The target is a bacterial HEPN domain-containing protein.

Target sequence: MNDALHNLVREWIEKAESDWKIAWHDIQTDDPTPDMVCFHMQQCVEKYLKAFLVLHQLSFRRTHDIAELIEGCAEVDPEFNTLYQVEADSLSFYGVEIRYPSFIPKPSLADAQRCNQIAQAVRAFGIEKLRQGGMQI

Starting nanobody, numbered sequentially along the chain: EVQLVESGGGLVQAGGSLRLSCAASGFGGRPTISGWYRQAPGKQRVVVASILIFEGTAYPDSVKGRFTISRDNAKNTVYLQMNSLKPEDTAVYYCAKGYLKRDRLIPHWGQGTQVTVSS

Predicted complex (target, then binder):
């Protein structure tokens, strides 16, 4: 019986979808906030990967490292390695705090558009994999 | 072991141009940000150009329109094209690259290259 497990996975998906909706709406306005778009697209991707790990009852660190999460998912399903082809691991940098003393410029609109493209691909891939694993979503 | 080697500095007349290069070796993982910084004698090191992991760039007003940062990922090299140079641009120029390690962005610095702009 997996009702409790599926409910937990669904909670992760709902949080990922909230990040997606916020960023997807913002990037389509006439005055978007690119740094927030990149952040929420990173969060969306992170949460979809974690949702997959939860569905398969695997643990993960409290981390924003997308490559680490892909590696964990790939132990279950090697097709997750194809996410490197869309540069999904590049999003990790938008989820971390930068603590060295140099100035870090804000992402441009082009950076936000690329983050959106990556998150769209990972989101579609993650939904498909979660469905294959038995989620009704 | 990560190493960054700057080249292309030198002495140039005001109004002239220089192109700086920053070649990386031993760098693991996917870099997140690269940048050029400068430090004049007695002053703090400040950013003069940054390039994010995709195509986003940023420049302070003092160099905007004169300096252009670019990247060749195949050569793992970052460039700074400096045009319309002024004596105020005289400084040691450093390249820096960041990479992600354990949820921290870790900057790596080169040793610097001197740019001197004579009036």
């Amino acid at each position: 019986m997996n009702d409790a497990l599926h409910n937990l996975v669904r909670e992760w998906i709902e949080k990922a979808e909230s990040d997606w909706k916020i960023a997807w709406h913002d990037i389509q306005t006439d005055d978007p906030t690119p740094d927030m778009v990149c952040f929420h697209m990173q969060q969306c991707v992170e949460k979809y990967l974690k949702a997959f790990l939860v569905l398969h009852q695997l643990s993960f660190r409290r981390t924003h490292d997308i490559a680490e999460l892909i590696e964990g998912c790939a132990e279950v399903d090697p097709e997750f390695n194809t996410l490197y082809q869309v540069e999904a691991d590049s999003l990790s940098f938008y989820g971390v705090e930068i603590r060295y003393p140099s100035f870090i410029p804000k992402p441009s609109l082009a950076d936000a558009q690329r983050c959106n493209q990556i998150a769209q691909a990972v989101r579609a891939f993650g939904i498909e994999k979660l469905r294959q694993g038995g989620m009704q979503i | 072991e990560v190493q960054l080697v700057e080249s292309g500095g030198g002495l140039v007349q005001a109004g002239g141009s220089l192109r700086l290069s920053c070649a990386a070796s031993g760098f693991g993982g996917r870099p997140t940000i690269s940048g050029w910084y400068r430090q004049a004698p007695g002053k703090q090191r400040v950013v003069v150009a940054s390039i994010l992991i995709f195509e986003g760039t940023a420049y302070p007003d003092s160099v905007k329109g004169r300096f252009t940062i670019s990247r060749d990922n195949a050569k793992n090299t970052v460039y700074l094209q400096m045009n319309s140079l002024k004596p105020e641009d005289t400084a040691v120029y450093y390249c820096a690259k960041g990479y992600l390690k354990r949820d921290r962005l870790i900057p790596h610095w080169g040793q610097g290259t001197q740019v001197t702009v004579s009036s």

Every structure and binding effect here is computed, and nothing has been measured.

What does Ile33Leu + Asp103Val do to the starting nanobody, our first template? Ile33 in CDR1 touches the target's Ile104 and Pro105. Asp103 in CDR3 forms a salt bridge with target Arg61 and hydrogen bonds with Thr63 and the His64 backbone.

Result: The pair is predicted to weaken binding and is dropped. No reliable pose emerges. Valine cannot replace aspartate's polar bonds, a plausible cause, though either edit could contribute.

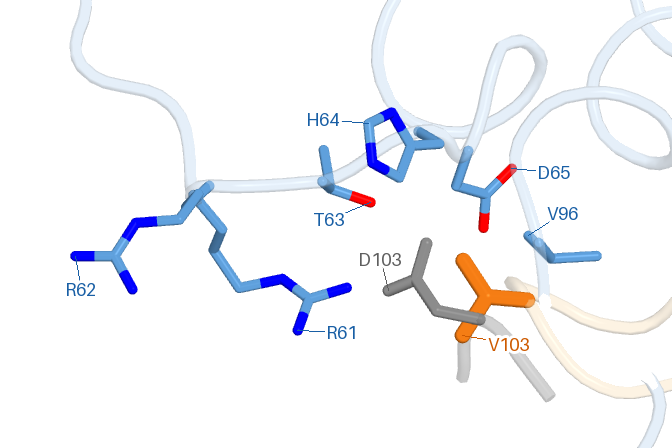
Asp103Val, with the old side chain gray, the new one orange, and target residues including Arg61, Thr63 and His64 blue. Each close-up shows one of several predicted models, with close polar atoms joined by dashes; the text goes by what most predictions agree on, which may be fewer bonds.

How does Ile53Val + Leu100Phe fare? Ile53 in CDR2 rests on target Ser90, and Leu100 in CDR3 on target Ser92, Phe93 and Val96.

Result: This variant is more likely to bind, by the model, and becomes the template. Val53 only grazes target Ser90 and Tyr94, while Phe100 meets target Asp65, Ser92 and Val96. The ring may cover this surface better, but the step cannot separate the edits.

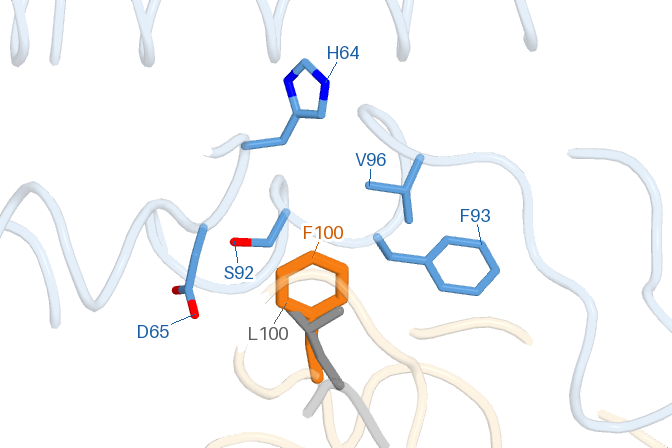
Leu100Phe beside target Asp65, Ser92, Phe93 and Val96.

What about Ile33Tyr + Gly56Lys? Ile33 now touches target Phe93, and the backbone of Gly56 in CDR2 hydrogen-bonds to target Asp111.

Result: Binding is predicted to weaken greatly, so the template stays. The model cannot place this variant with confidence. Both edits add bulk, which may crowd the interface.

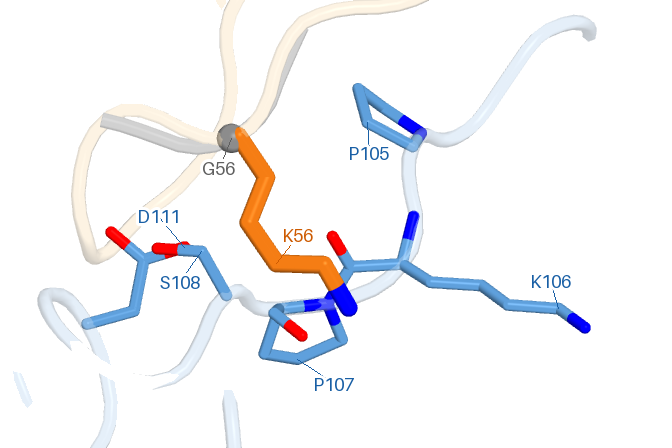
Gly56Lys laid onto the template's pose, near target Pro105, Ser108 and Asp111.

Does Phe100Met + Lys101Arg change anything in CDR3? Phe100 contacts target Asp65, Ser92 and Val96, while Lys101 just brushes that aspartate.

Result: Predicted binding is about the same, and neither edit is kept. Met100 lies against target Phe93 and Val96, and Arg101 finds no lasting partner. Another large hydrophobic side chain seems able to stand in for the ring.

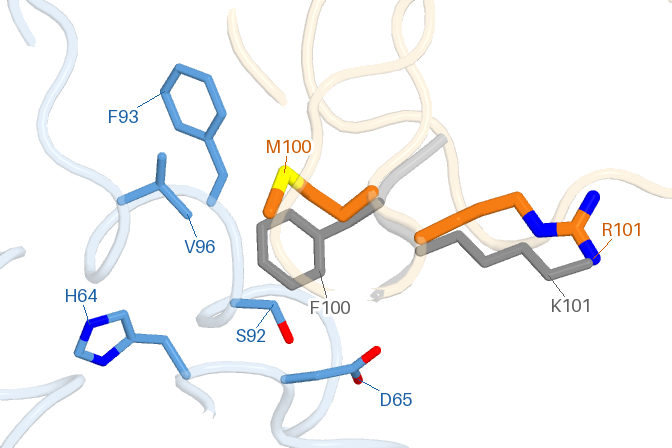
Phe100Met + Lys101Arg near target Asp65, Phe93 and Val96.

What happens with Arg30Tyr + Ile33Asp in CDR1? Arg30 forms salt bridges with target Glu87 and Asp89 and touches Ser90. Ile33 leans on target Phe93.

Result: The model finds this variant far less likely to bind, and it is set aside. Its pose is uncertain. Removing a positive charge near acidic residues could hurt, as could putting a carboxylate against an aromatic ring.

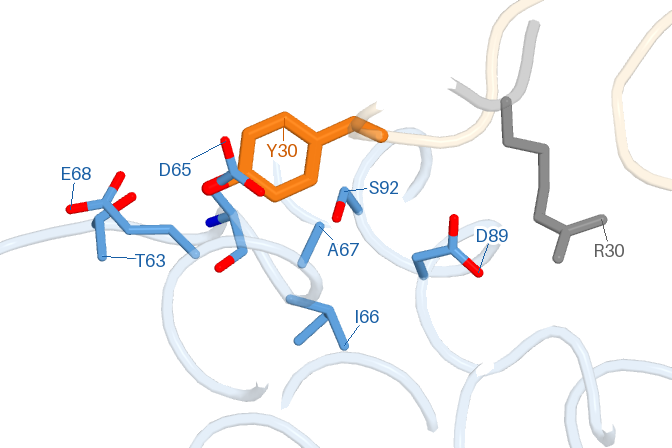
Arg30Tyr laid onto the template's pose, with target Asp65, Glu68 and Asp89.

What does Phe100Asn do alone? The binder's ring sits against target Asp65, Ser92 and Val96.

Result: The edit is predicted to weaken binding, so Phe100 stays. Of those partners, asparagine reaches only Val96. It is probably too short and polar for a patch that accommodates leucine, methionine and phenylalanine.

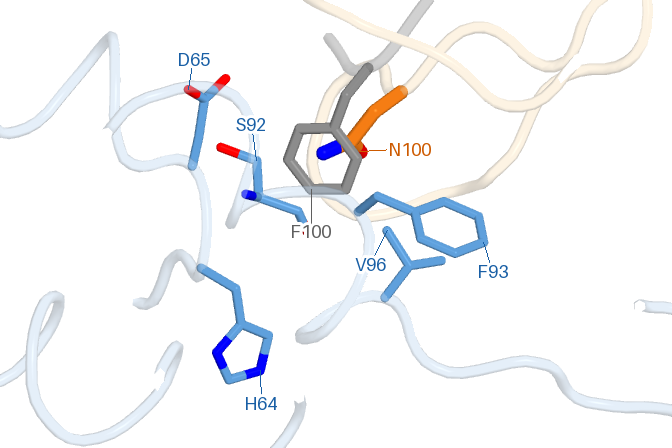
Phe100Asn beside target Asp65, Ser92 and Val96.

How does CDR2 respond to Glu55Gln + Gly56Leu? Both original residues hydrogen-bond to target Asp111 through their backbones.

Result: Predicted binding falls sharply, and the template stands. There is no dependable pose to inspect. As with lysine earlier, a large residue at binder position 56 may push the loop away, though neither case isolates that edit.

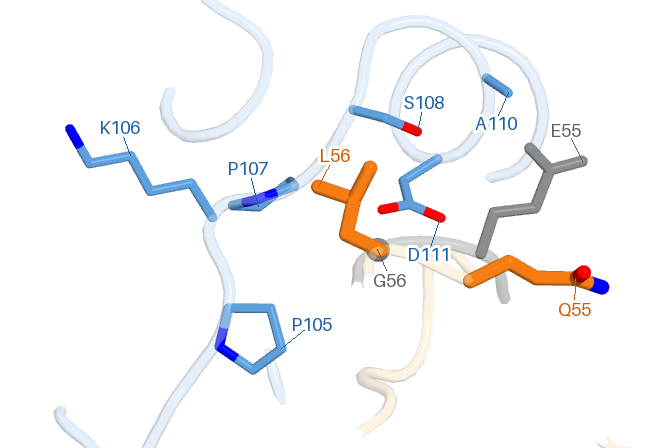
Glu55Gln + Gly56Leu laid onto the template's pose, near target Ser108, Ala110 and Asp111.

What comes of Ser50Ile + Leu105Tyr? Ser50 in CDR2 hydrogen-bonds to the target's Phe103 backbone and touches its Pro105. The binder's Leu105, in CDR3, has no consistent contact in this template.

Result: By the model, the variant is less likely to bind, and it is dropped. Tyr105 reaches target Ile98 and Tyr100, and Ile50 still touches Pro105. However, the serine's hydrogen bond is gone, and binder Leu52 loses target Pro107. These losses may outweigh the added contacts.

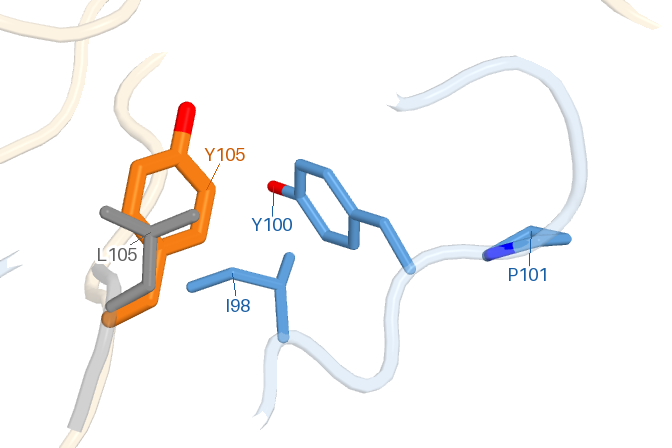
Leu105Tyr beside target Ile98, Tyr100 and Pro101.

What about Gly56Ser by itself? The binder's glycine offers only its backbone hydrogen bond to target Asp111.

Result: This step is predicted to strengthen binding, and Ser56 joins the template. It hydrogen-bonds to target Ser108 and Asp111 and to the backbones of Lys106 and Ser108. Serine seems small enough to fit while bringing a hydroxyl to a polar niche.

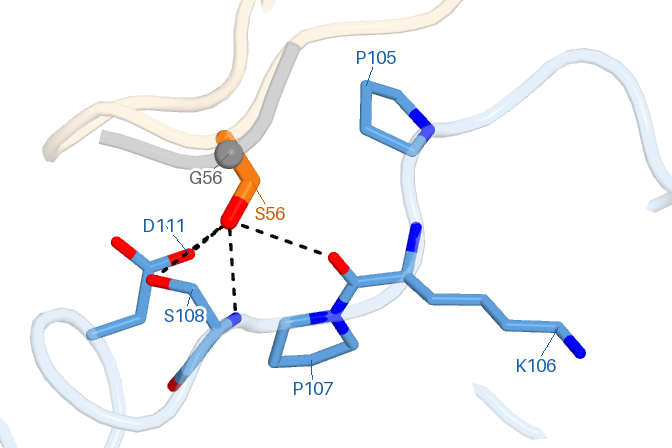
Gly56Ser among target Lys106, Ser108 and Asp111.

How does Ala58Ser play out? Ala58 in CDR2 rests against target Pro105.

Result: The model predicts weaker binding, so alanine remains. Ser58 keeps the proline contact, but binder Phe100 loses target Phe93, and binder Arg102 loses a backbone hydrogen bond to target Asp65. A hydroxyl may suit this nonpolar spot poorly, though the local contacts do not settle it.

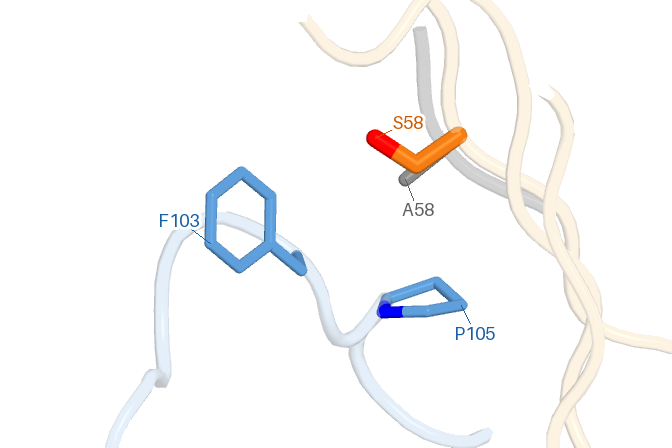
Ala58Ser next to target Phe103 and Pro105.

What is the effect of Ser56Gly + Asp103Lys? Ser56 bonds to target Lys106, Ser108 and Asp111, and Asp103 to target Arg61, Thr63 and His64.

Result: The pair is predicted to weaken binding severely and is discarded. No trustworthy pose is found. Glycine undoes the earlier gain, and lysine probably adds repulsion from the target's Arg61.

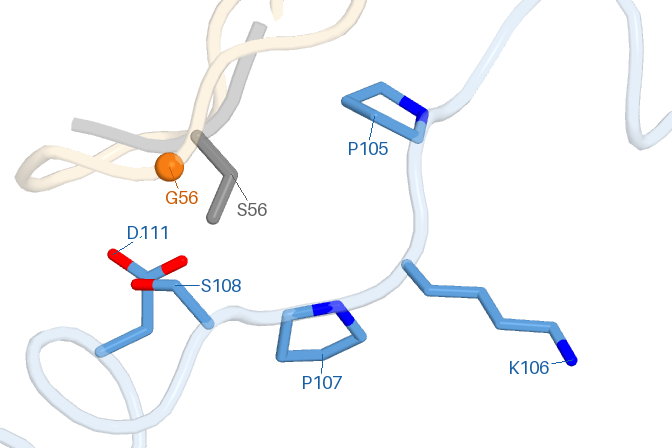
Ser56Gly near target Lys106, Ser108 and Asp111.

What does Leu52Gly do? Leu52 in CDR2 lies against target Phe93 and Pro105.

Result: The variant is far more likely to bind, by the model, and becomes the template. Gly52 hardly reaches Pro105, but CDR1's contacts shift. Binder Pro31 gains target Asp89 and Ser90, and binder Ile33 replaces Thr32 against target Phe93. Binder Glu55 also no longer sits close to the like charge of target Asp111. Removing the leucine may let the loops settle more comfortably.

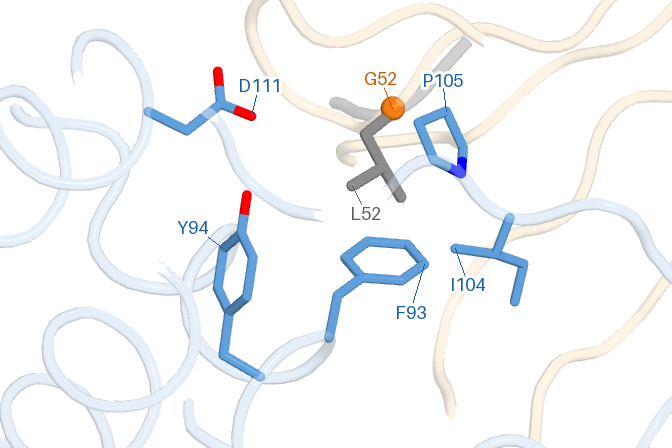
Leu52Gly with target Phe93, Tyr94 and Pro105.

How about Phe54Ile? This CDR2 ring touches target Ser90, Tyr94, Asp111, Arg114 and Ile118, all in helices.

Result: Predicted binding hardly moves, and Phe54 stays. Isoleucine keeps Tyr94, Asp111 and Arg114. Binder Glu55 gains a hydrogen bond to target Ser108 and contact with Ala110, although it nears Asp111's charge again. The gains and losses may cancel.

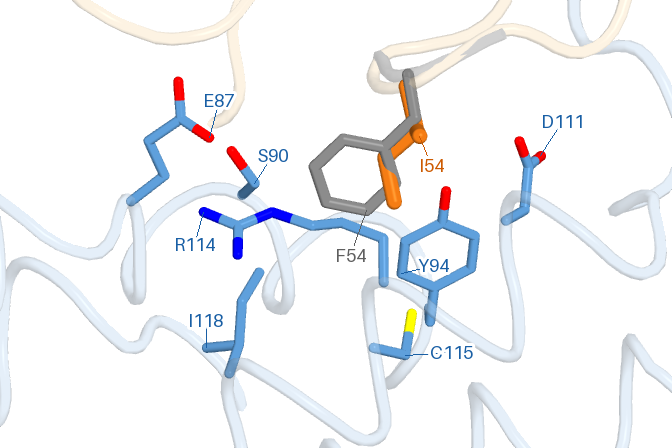
Phe54Ile among target Ser90, Tyr94, Arg114 and Ile118.

What follows from Ile51Met? Ile51 in CDR2 makes only glancing contact with target Pro105.

Result: The variant is about as likely to bind, by the model, and is not adopted. Methionine is just as peripheral, which probably explains the indifference.

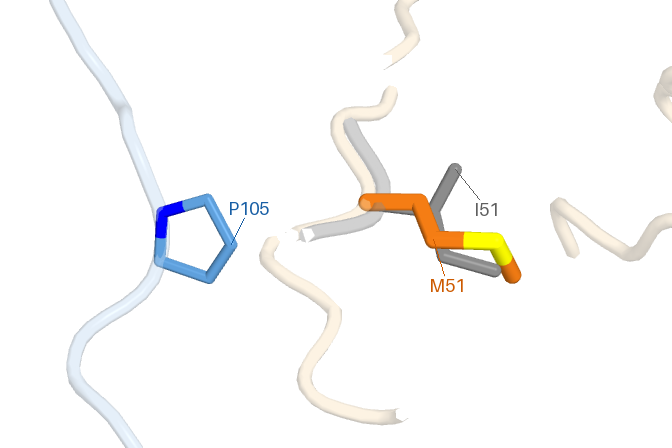
Ile51Met near target Pro105.

Does Arg102Lys matter? Arg102 in CDR3 lies against target Arg61 despite their like charges, and its backbone hydrogen-bonds to target Asp65.

Result: Binding is predicted to stay about level, so the template is unchanged. Lysine keeps the backbone bond and leaves Arg61, perhaps trading lost contact for less repulsion.

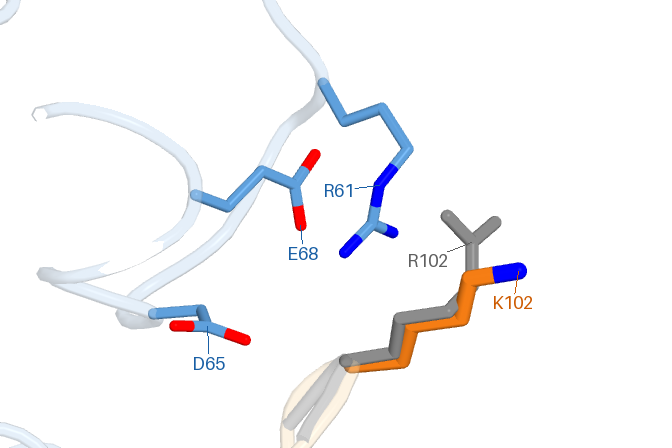
Arg102Lys with target Arg61, Asp65 and Glu68.

What happens with Pro31Tyr + Ser56Gln? Pro31 in CDR1 touches target Asp89 and Ser90. Ser56 now touches target Pro105 and hydrogen-bonds to Asp111 and the Lys106 backbone.

Result: The model predicts much weaker binding, and both edits are dropped. Tyr31 adds target Glu87 and Phe93 and a hydrogen bond to Asp89. Gln56 still bonds to target Asp111 but loses Pro105 and Lys106. Binder positions 55 and 56 lose their backbone bonds to Asp111, and binder Val53 leaves target Ser90 and Tyr94. Disturbing CDR2 seems to cost more than CDR1 gains, though either edit could be responsible.

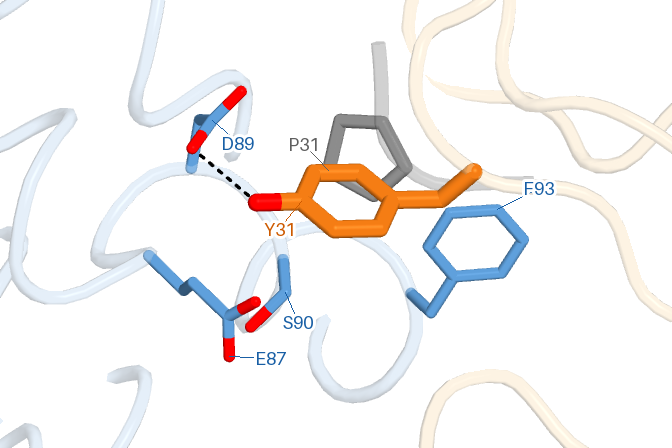
Pro31Tyr beside target Glu87, Asp89, Ser90 and Phe93.

The best design in the series carries Leu52Gly + Ile53Val + Gly56Ser + Leu100Phe and is far more likely to bind than the start, by the model.

Its sequence: EVQLVESGGGLVQAGGSLRLSCAASGFGGRPTISGWYRQAPGKQRVVVASIGVFESTAYPDSVKGRFTISRDNAKNTVYLQMNSLKPEDTAVYYCAKGYFKRDRLIPHWGQGTQVTVSS

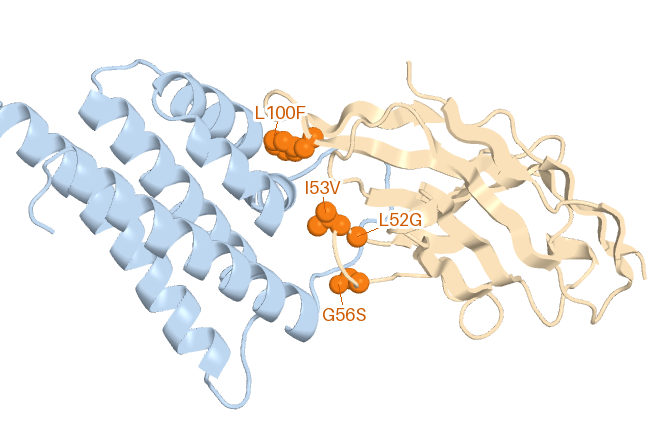
The final complex, with the target pale blue, the binder pale orange, and side chains that differ from the start as orange spheres.

Against this target, the predictions favor a compact CDR2. The clearest preferences, each shown by a single edit, are glycine over leucine at 52 and serine over glycine at 56, where it bonds to target Lys106 and Asp111. Nearby, binder Val53 and a hydrophobic residue at 54, phenylalanine or isoleucine, meet the target's helices. Binder Ile33, Val47, Ser50 and Ala58 line the target's loop from Phe103 to Pro105, with alanine preferred to serine at 58.

In CDR3, the predictions favor a large hydrophobic side chain at 100, against target Phe93 and Val96, and aspartate at 103, facing target Arg61 and Thr63. Binder positions 51 and 102 tolerate conservative edits.

The model argues against a short polar residue at binder position 100. On the less certain evidence of paired edits, it also disfavors bulk at 56 and replacing Ile33 or Asp103. Extra contacts alone are a poor guide, since the largest predicted gain comes from removing a side chain.